Mutating a minibinder against a putative secreted protein from Corynebacterium

The starting design is a 68-residue minibinder: GLTIQVAGIAVDFPDDASSGLIHFLAKHMYKNKKEELSPEQRKKMEDFFDFMEKEKKEHPEEFAEYAD

Its target is a putative secreted protein from Corynebacterium: MSSPRSLSKKLALTTGALGAALTLGAFGNTAAAGAAPAHHNVDPNKPVITDSFTVIDSSNQTLCDVYSYFTPSTHKGKVDTICRTKHEPVNVVPNCPPTPSTKPVLTTSGTRGKLDCTSQGSPMHNVTHLQVGQTKTATPAGHGAPVTITALQNGIFKISGPAGSIGKIGPGMMRVEA

Modelled complex:
């Protein structure tokens, strides 16, 4: 809303009921350039995060960070994951040595997986520990494929979409399967 | 944009987010997270939905874009 409307004003007065901090555009990126109305040409094509959590296996060897996005202009949802393991397999990602500054990861985006290299750690948001056989599913808003993480034996996570496994990761192993 | 914390997730809505978009996403997130919320958090969310349903009844044009 580029100008206040009665709903926006009423919503600001009632957001305390959600326990949420209401932040209008002027607050929502208070670094000067990012929150300013100059981002007005940032249209509803920008994805909105609607879920963020981390799952860790019961042996504390493997974790996945999970993000659910919704794009208002297309009414499409998408789930992305980034998974890592303590005992990184060797030679599965070219030119990605397991150093303090880089680590090999299994990423998934929607229904497709990729082995990649990251220099970023896990934010550890909303952590859930999965016991062997347990699952956790991220279901995006709108039109999009849900993603399910299943804890298998030996610290292995299986990441699945509607058509089956996208990939597996665990100590000594990471593998794209879709 | 408009930042609201829903079920432990800080959501940064676009600057021009409609009432319909806010209502649609909040309903989706509540459906997914309801069993993880405290009774007090559930009451706050349900009070918000009562408010939004009243707004939808009085201003249906502002919600039509995101019918379920």
């Amino acid at each position: 809303m580029s100008s206040p409307r009665s709903l926006s004003k009423k919503l600001a007065l009632t957001t305390g009921a959600l326990g949420a901090a209401l932040t209008l555009g002027a607050f929502g990126n208070t670094a000067a350039a990012g929150a300013a109305p100059a981002h007005h040409n940032v249209d509803p094509n920008k994805p909105v995060i609607t879920d963020s959590f981390t799952v860790i296996d019961s042996s504390n060897q493997t974790l996945c960070d999970v993000y659910s996005y919704f794009t208002p202009s297309t009414h499409k949802g998408k789930v992305d994951t980034i998974c890592r393991t303590k005992h990184e397999p060797v030679n599965v990602v070219p030119n990605c040595p397991p150093t303090p500054s880089t680590k090999p990861v299994l990423t998934t985006s929607g229904t497709r997986g990729k082995l990649d290299c990251t220099s970023q750690g896990s934010p550890m948001h909303n952590v859930t520990h999965l016991q062997v056989g347990q699952t956790k599913t991220a279901t995006p808003a709108g039109h999009g494929a849900p993603v399910t993480i299943t804890a298998l034996q030996n610290g292995i996570f299986k990441i699945s979409g509607p058509a089956g496994s996208i990939g597996k990761i665990g100590p000594g192993m990471m593998r794209v399967e879709a | 944009g408009l930042t609201i914390q829903v079920a432990g997730i800080a959501v940064d809505f676009p600057d021009d987010a409609s009432s319909g978009l806010i209502h649609f996403l909040a309903k989706h997130m509540y459906k997914n997270k309801k069993e993880e919320l405290s009774p007090e958090q559930r009451k706050k969310m349900e009070d918000f939905f009562d408010f939004m349903e009243k707004e939808k009844k009085e201003h249906p044009e502002e919600f039509a874009e995101y019918a379920d």

All structures and changes in binding described here are computed predictions, not experimental observations.

The binder's first helix lays Leu21, Phe24 and Leu25 against target Phe70, while its His28 and Asn32 hydrogen-bond to a target loop and its Lys33 pairs with target Asp51. The second helix meets target Lys10, Leu11 and Thr14, and the second strand rests Ile9 on target Asp51 and Ser52. All mutations are in the binder.

What do L25R in the first helix and E55M in the second do?

Result: The design is expected to be a much weaker binder than the start, and it has no reliable pose. Arginine puts a charge where leucine touched target Thr50 and Phe70, and methionine cannot keep glutamate's salt bridge to target Lys10. Either could be responsible.

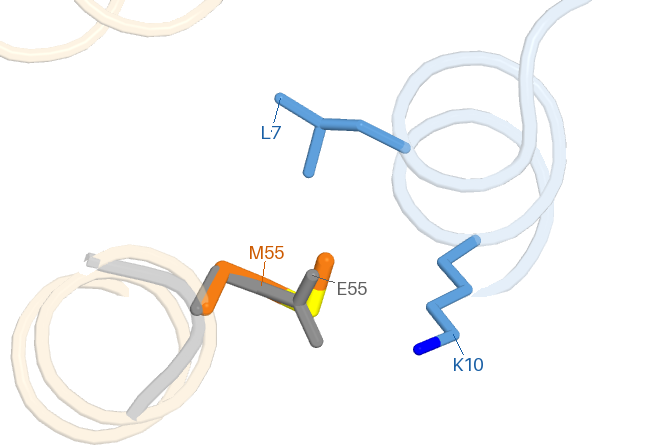
E55M is overlaid on the earlier pose near target Leu7 and Lys10, with the old side chain gray, the new one orange and target residues blue. Each close-up shows one of several predicted models, with close polar atoms joined by dashes; only those that persist from model to model count as bonds in the text.

How does a design with A17L, M29I, K44R and F51L fare?

Result: A far weaker binder is expected, with no settled placement. Binder Met29 lay against target Thr50, and binder Phe51 against target Lys10 and Thr14. Reshaping these side chains may spoil the fit even though they stay hydrophobic.

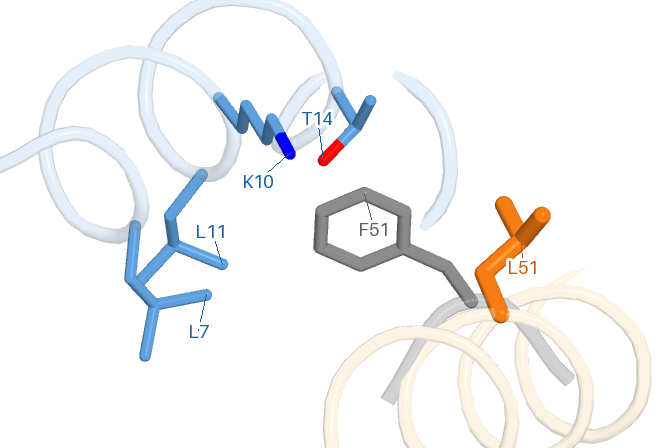
F51L is overlaid on the earlier pose beside target Lys10, Leu11 and Thr14.

What about I4V in the first strand with D16S in a loop?

Result: This pair is expected to make a much weaker binder. Binder Ile4 only grazed target Ala21 and Leu22, binder Asp16 had no lasting contact, and the new pose is uncertain, so the contacts do not explain the drop.

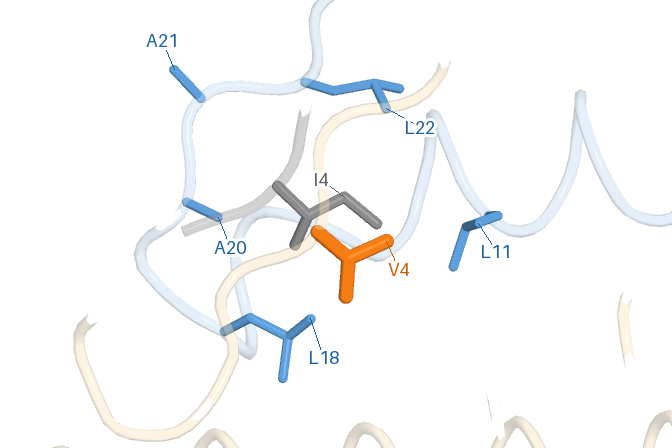
I4V is overlaid on the earlier pose near target Ala21 and Leu22.

What follows from D16A, L21F, K33E and F51R?

Result: The prediction is a far weaker binder without a dependable pose. K33E reverses the charge that paired with target Asp51, F51R replaces a packing ring with a charged group, and L21F adds bulk by target Phe70 and Pro72. Their effects cannot be separated.

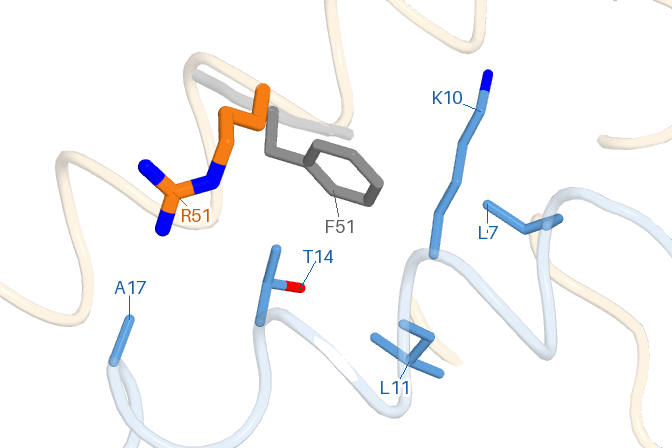
F51R is overlaid on the earlier pose by target Lys10, Leu11 and Thr14.

How do V11A, L25E and E55K affect the design?

Result: It is expected to be a much weaker binder, and its position is unresolved. L25E brings an acid to the ring of target Phe70, while E55K turns attraction to target Lys10 into likely repulsion.

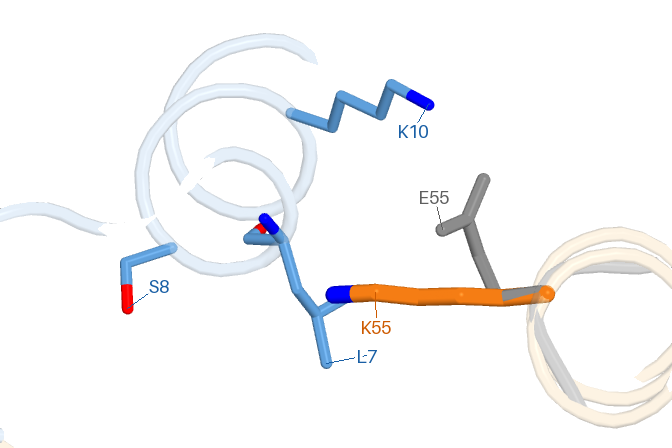
E55K is overlaid on the earlier pose near target Leu7, Ser8 and Lys10.

What happens with the aromatic mutations I9Y, A17W and S18Y?

Result: A weaker binder is expected. Tyrosine may fit poorly where binder Ile9 met target Asp51 and Ser52, though no trustworthy pose shows this. The other two mutations replace loop residues that had no regular target partner.

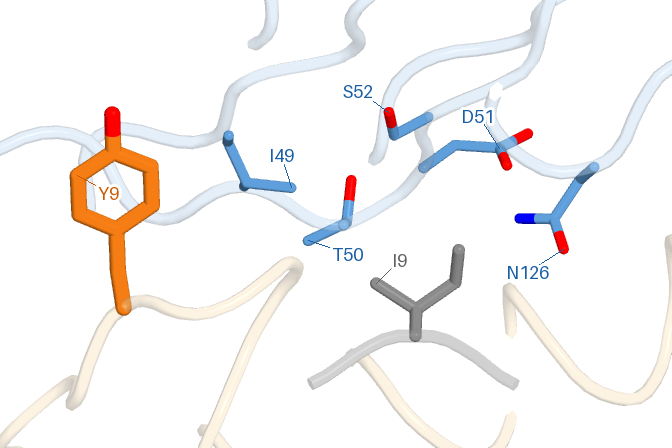
I9Y is overlaid on the earlier pose beside target Asp51, Ser52 and Asn126.

Where do I22H, L25Y, E36Q and F48Y lead?

Result: They give what is expected to be a far weaker binder, with no clear docking position. E36Q removes the charge that paired with target Lys136, and the tyrosines add size and polar hydroxyls at sites facing target Phe70 and Leu11, which may disturb packing.

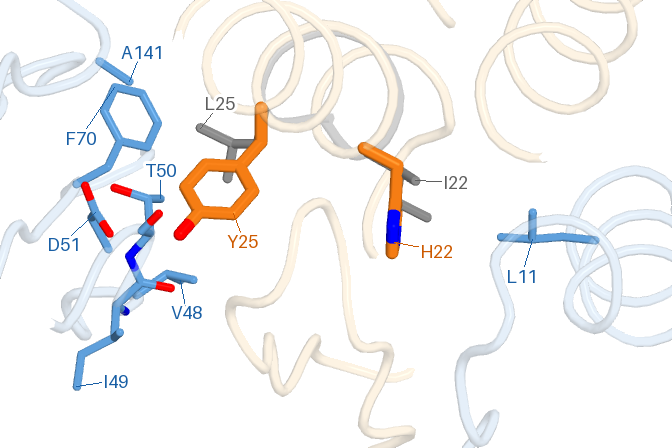
L25Y and I22H are overlaid on the earlier pose near target Val48, Thr50 and Phe70.

How does G8A with L21E compare with the running best?

Result: It is expected to be a much weaker binder, so the start remains the running best. The pose is uncertain, but a charge probably sits badly where binder Leu21 covered target Phe70 and Pro72. Losing the flexible loop glycine, which brushed target Asn126, could also matter.

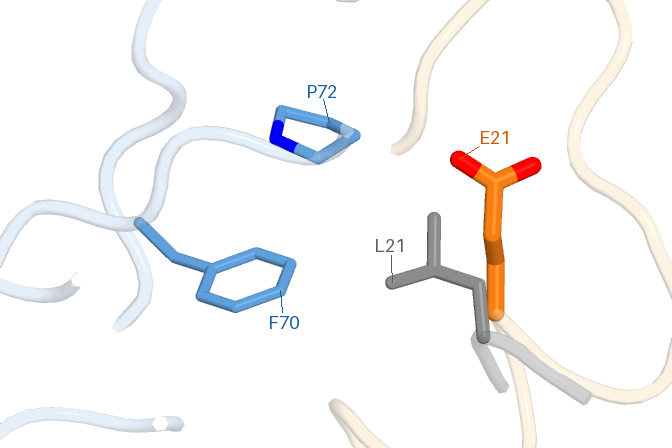
L21E is shown with target Phe70 and Pro72.

What do G8D, A10S and K33R do together?

Result: This design is expected to be a stronger binder and becomes the running best, carrying all three forward. Binder Asp8 now hydrogen-bonds to target Asn126. Position 10 in the second strand, previously unengaged, touches target His39 and pairs its backbone with target Ala38 and His40.

Binder Arg33 keeps the salt bridge to target Asp51 and also reaches target Asn126 and the backbone of target Ser52, plausibly because arginine is longer and offers more hydrogen-bond donors than lysine. Binder Ser19 loses its packing against target Leu7. No single mutation can be credited.

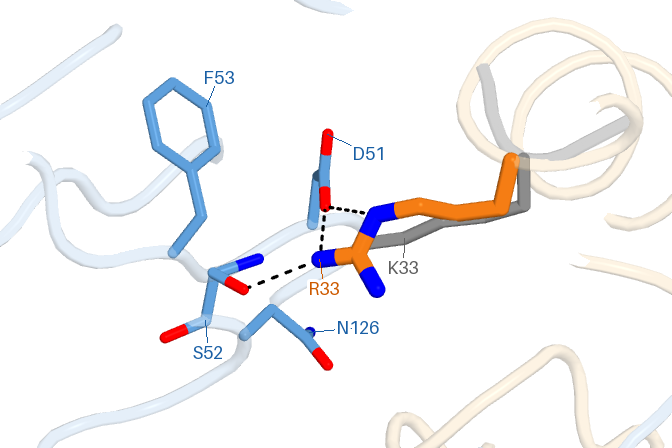
K33R is shown near target Asp51, Ser52 and Asn126, with the old binder overlaid on the new pose.

What is the effect of I4V, A7G, S19P and K44E?

Result: A stronger binder is expected, and all four enter the running best. In the second helix, Lys44 only skimmed target Thr23 and Leu24, whereas Glu44 lies against target Leu24 and hydrogen-bonds to the backbone of target Gly25. Binder Gln5 also gains contact with target Ala26. The other mutated residues make little or no contact, though they could influence the binder's shape. I4V, earlier part of a setback, is tolerated in this company.

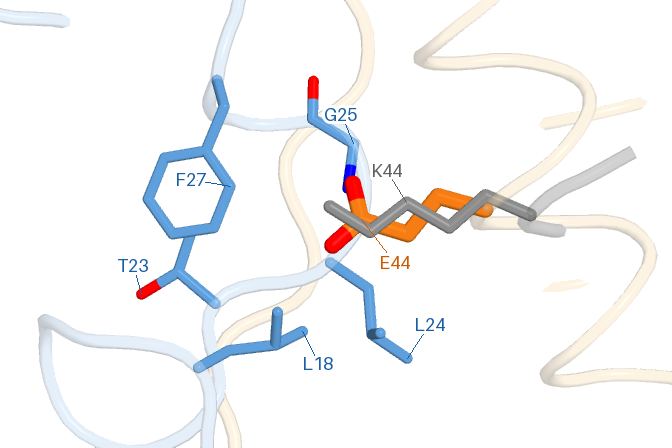
K44E is shown with target Thr23, Leu24 and Gly25.

How does the running best respond to D8N, R33E and F51N?

Result: The design is expected to be a far weaker binder and cannot be placed with confidence. R33E again sets an acid against target Asp51, and F51N removes a ring that covered target Leu7, Lys10 and Leu11. D8N looks milder, since asparagine could still hydrogen-bond to target Asn126.

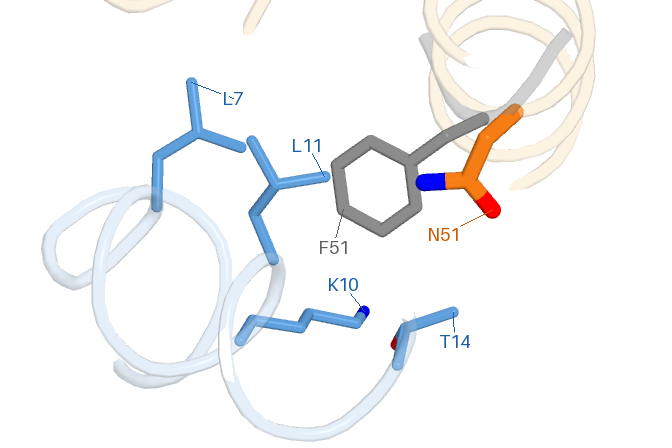
F51N is overlaid on the earlier pose by target Leu7, Lys10 and Leu11.

What comes of T3L, D8Y and Q41T?

Result: The expectation is a much weaker binder, with an uncertain pose. Binder Thr3 paired its backbone with target Leu24, binder Asp8 bonded to target Ala38 and Asn126, and binder Gln41 reached the backbone of target Phe27. Tyrosine may crowd the loop, and threonine may be too short to replace glutamine.

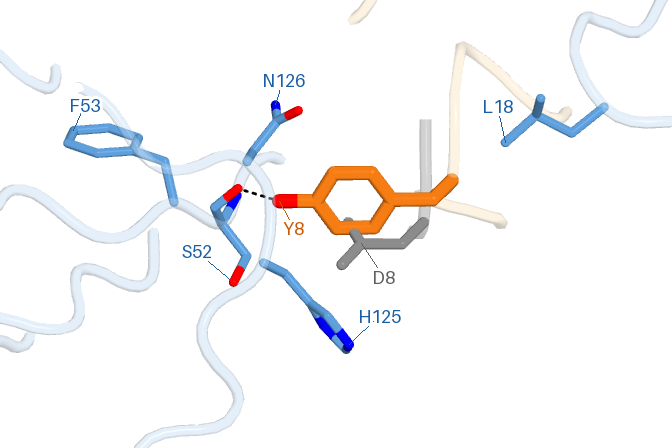
D8Y is shown with target Ser52, His125 and Asn126.

What about S10A with E44Q?

Result: The pair is expected to make a stronger binder, and both join the running best. Binder Ala10 loses serine's hydrogen bond to target His39 but keeps the packing and backbone pairing, so those do not require serine. Binder Gln44 retains glutamate's contacts with target Leu24 and Gly25, and a neutral amide may suit this uncharged patch better. Elsewhere, binder Leu2 gains contact with target Leu11, and binder Asn32 regains its bond to the backbone of target Thr139.

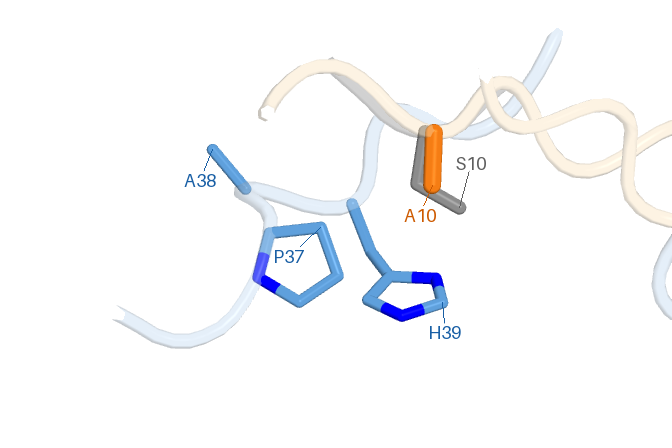
S10A is shown with target Pro37, Ala38 and His39.

How do Q5V, E62Y and Y66N fare?

Result: A far weaker binder is expected, with no reliable placement. Binder Tyr66 lay against target Phe70, Pro72 and His75, a surface asparagine is probably too small to cover. The other mutations may disturb binder Gln5's contacts with target Leu24 and Pro37, and binder Glu62's bond to target Ser2.

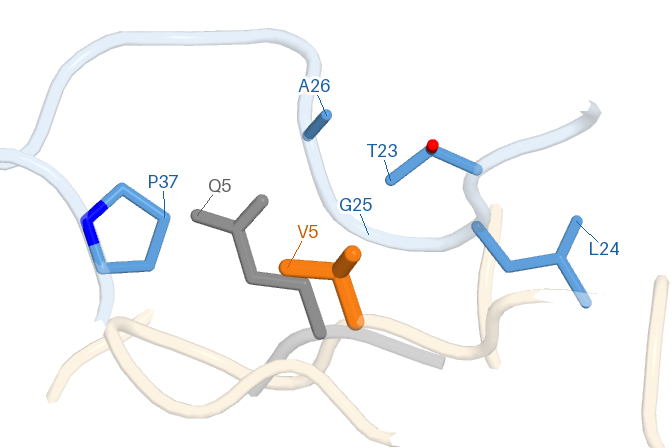
Q5V is overlaid on the earlier pose near target Leu24, Ala26 and Pro37.

What do D8Q, I9Q, L25T and Q44W bring?

Result: This is expected to be a much weaker binder, its pose unresolved. I9Q and L25T put polar groups where hydrocarbon met target Asp51, Ser52 and Phe70. D8Q and Q44W may upset the hydrogen bonds to target Asn126 and Gly25.

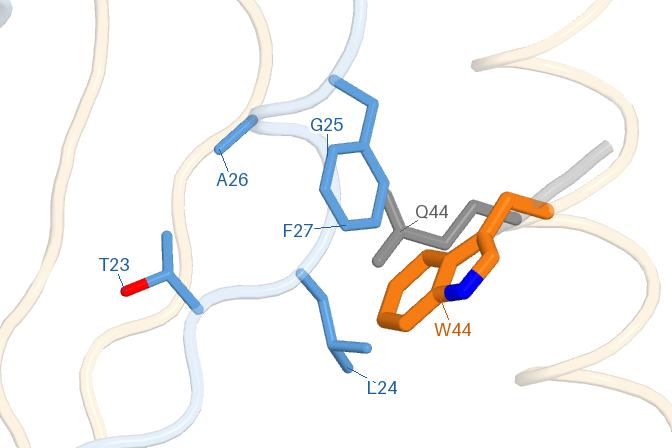
Q44W is overlaid on the earlier pose beside target Leu24, Gly25 and Phe27.

What happens when A10P accompanies R33K?

Result: The predicted outcome is a far weaker binder with no settled pose. Proline lacks a backbone amide hydrogen, so it probably disrupts the strand pairing with target Ala38 and His40. Lysine paired with target Asp51 in the start, but lacked arginine's bond to target Ser52.

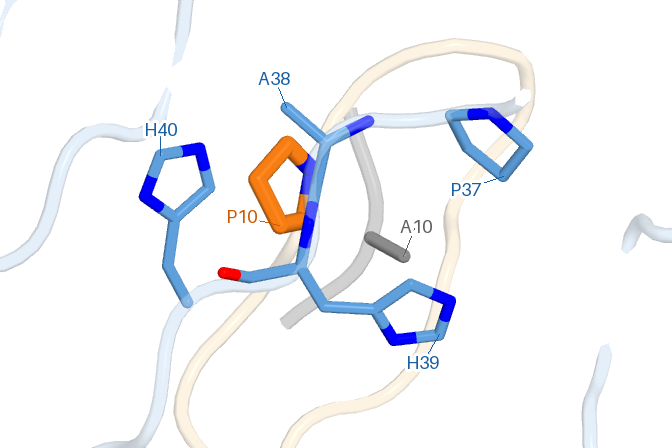
A10P is overlaid on the earlier pose by target Ala38, His39 and His40.

How do Q41S and Q44I in the second helix change the design?

Result: It is expected to be a much weaker binder. The glutamines lay against target Leu24, Gly25 and Phe27 and hydrogen-bonded to that stretch of backbone. Binder Ser41 now merely brushes target Phe27, and binder Ile44 scarcely meets target Leu24. Serine is probably too short, and isoleucine's side chain cannot hydrogen-bond. Binder Tyr66 also loses its packing against target Pro72, and new contacts with target Asn41 and His75 apparently do not compensate.

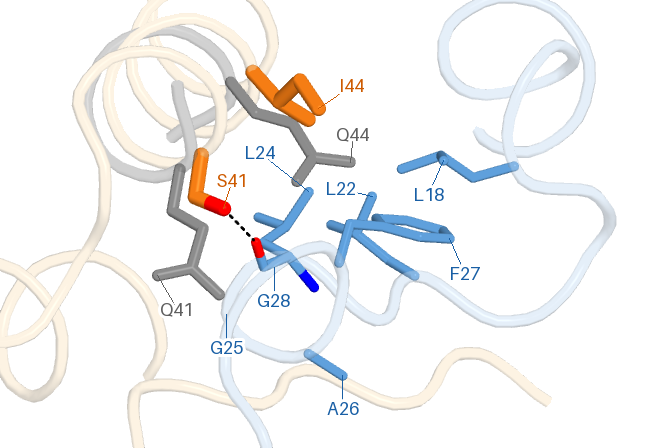
Q41S and Q44I are shown with target Leu24, Gly25 and Phe27.

The best design overall, expected to be a much stronger binder than the start, carries I4V, A7G, G8D, S19P, K33R and K44Q: GLTVQVGDIAVDFPDDASPGLIHFLAKHMYKNRKEELSPEQRKQMEDFFDFMEKEKKEHPEEFAEYAD

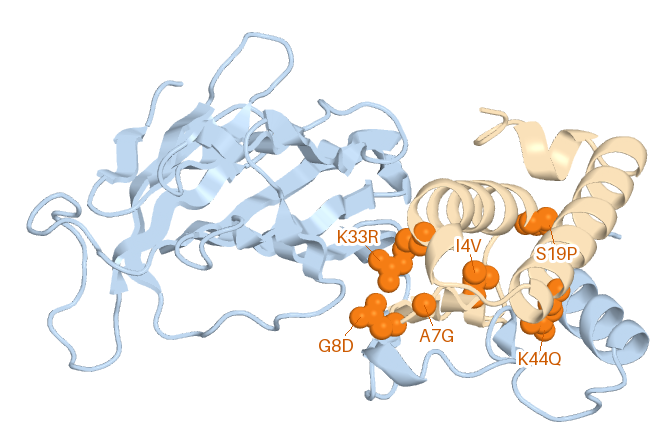
The final complex shows the target in pale blue and the binder in pale orange, with side chains that differ from the start as orange spheres.

Because the mutations come in groups, the preferences of single positions are inferences. The predictions favor a binder that pairs backbone with backbone, using Thr3 and Gln5 along target Leu22 to Leu24, and Asp8, Ala10 and Asp12 along target Ala38 to Val42. They favor hydrophobic or aromatic side chains at binder positions 21, 24, 25 and 66 around target Phe70 and Pro72, and phenylalanines at 48 and 51 by target Leu11.

Among polar binder residues, they favor Arg33 at target Asp51, Glu55 at target Lys10, Asp8 at target Asn126, and long hydrogen-bonding side chains such as glutamine at 41 and 44 beside target Gly25 and Phe27. They disfavor charges in the hydrophobic patches, reversed salt bridges, proline in the pairing strand, and short or nonpolar replacements for those glutamines.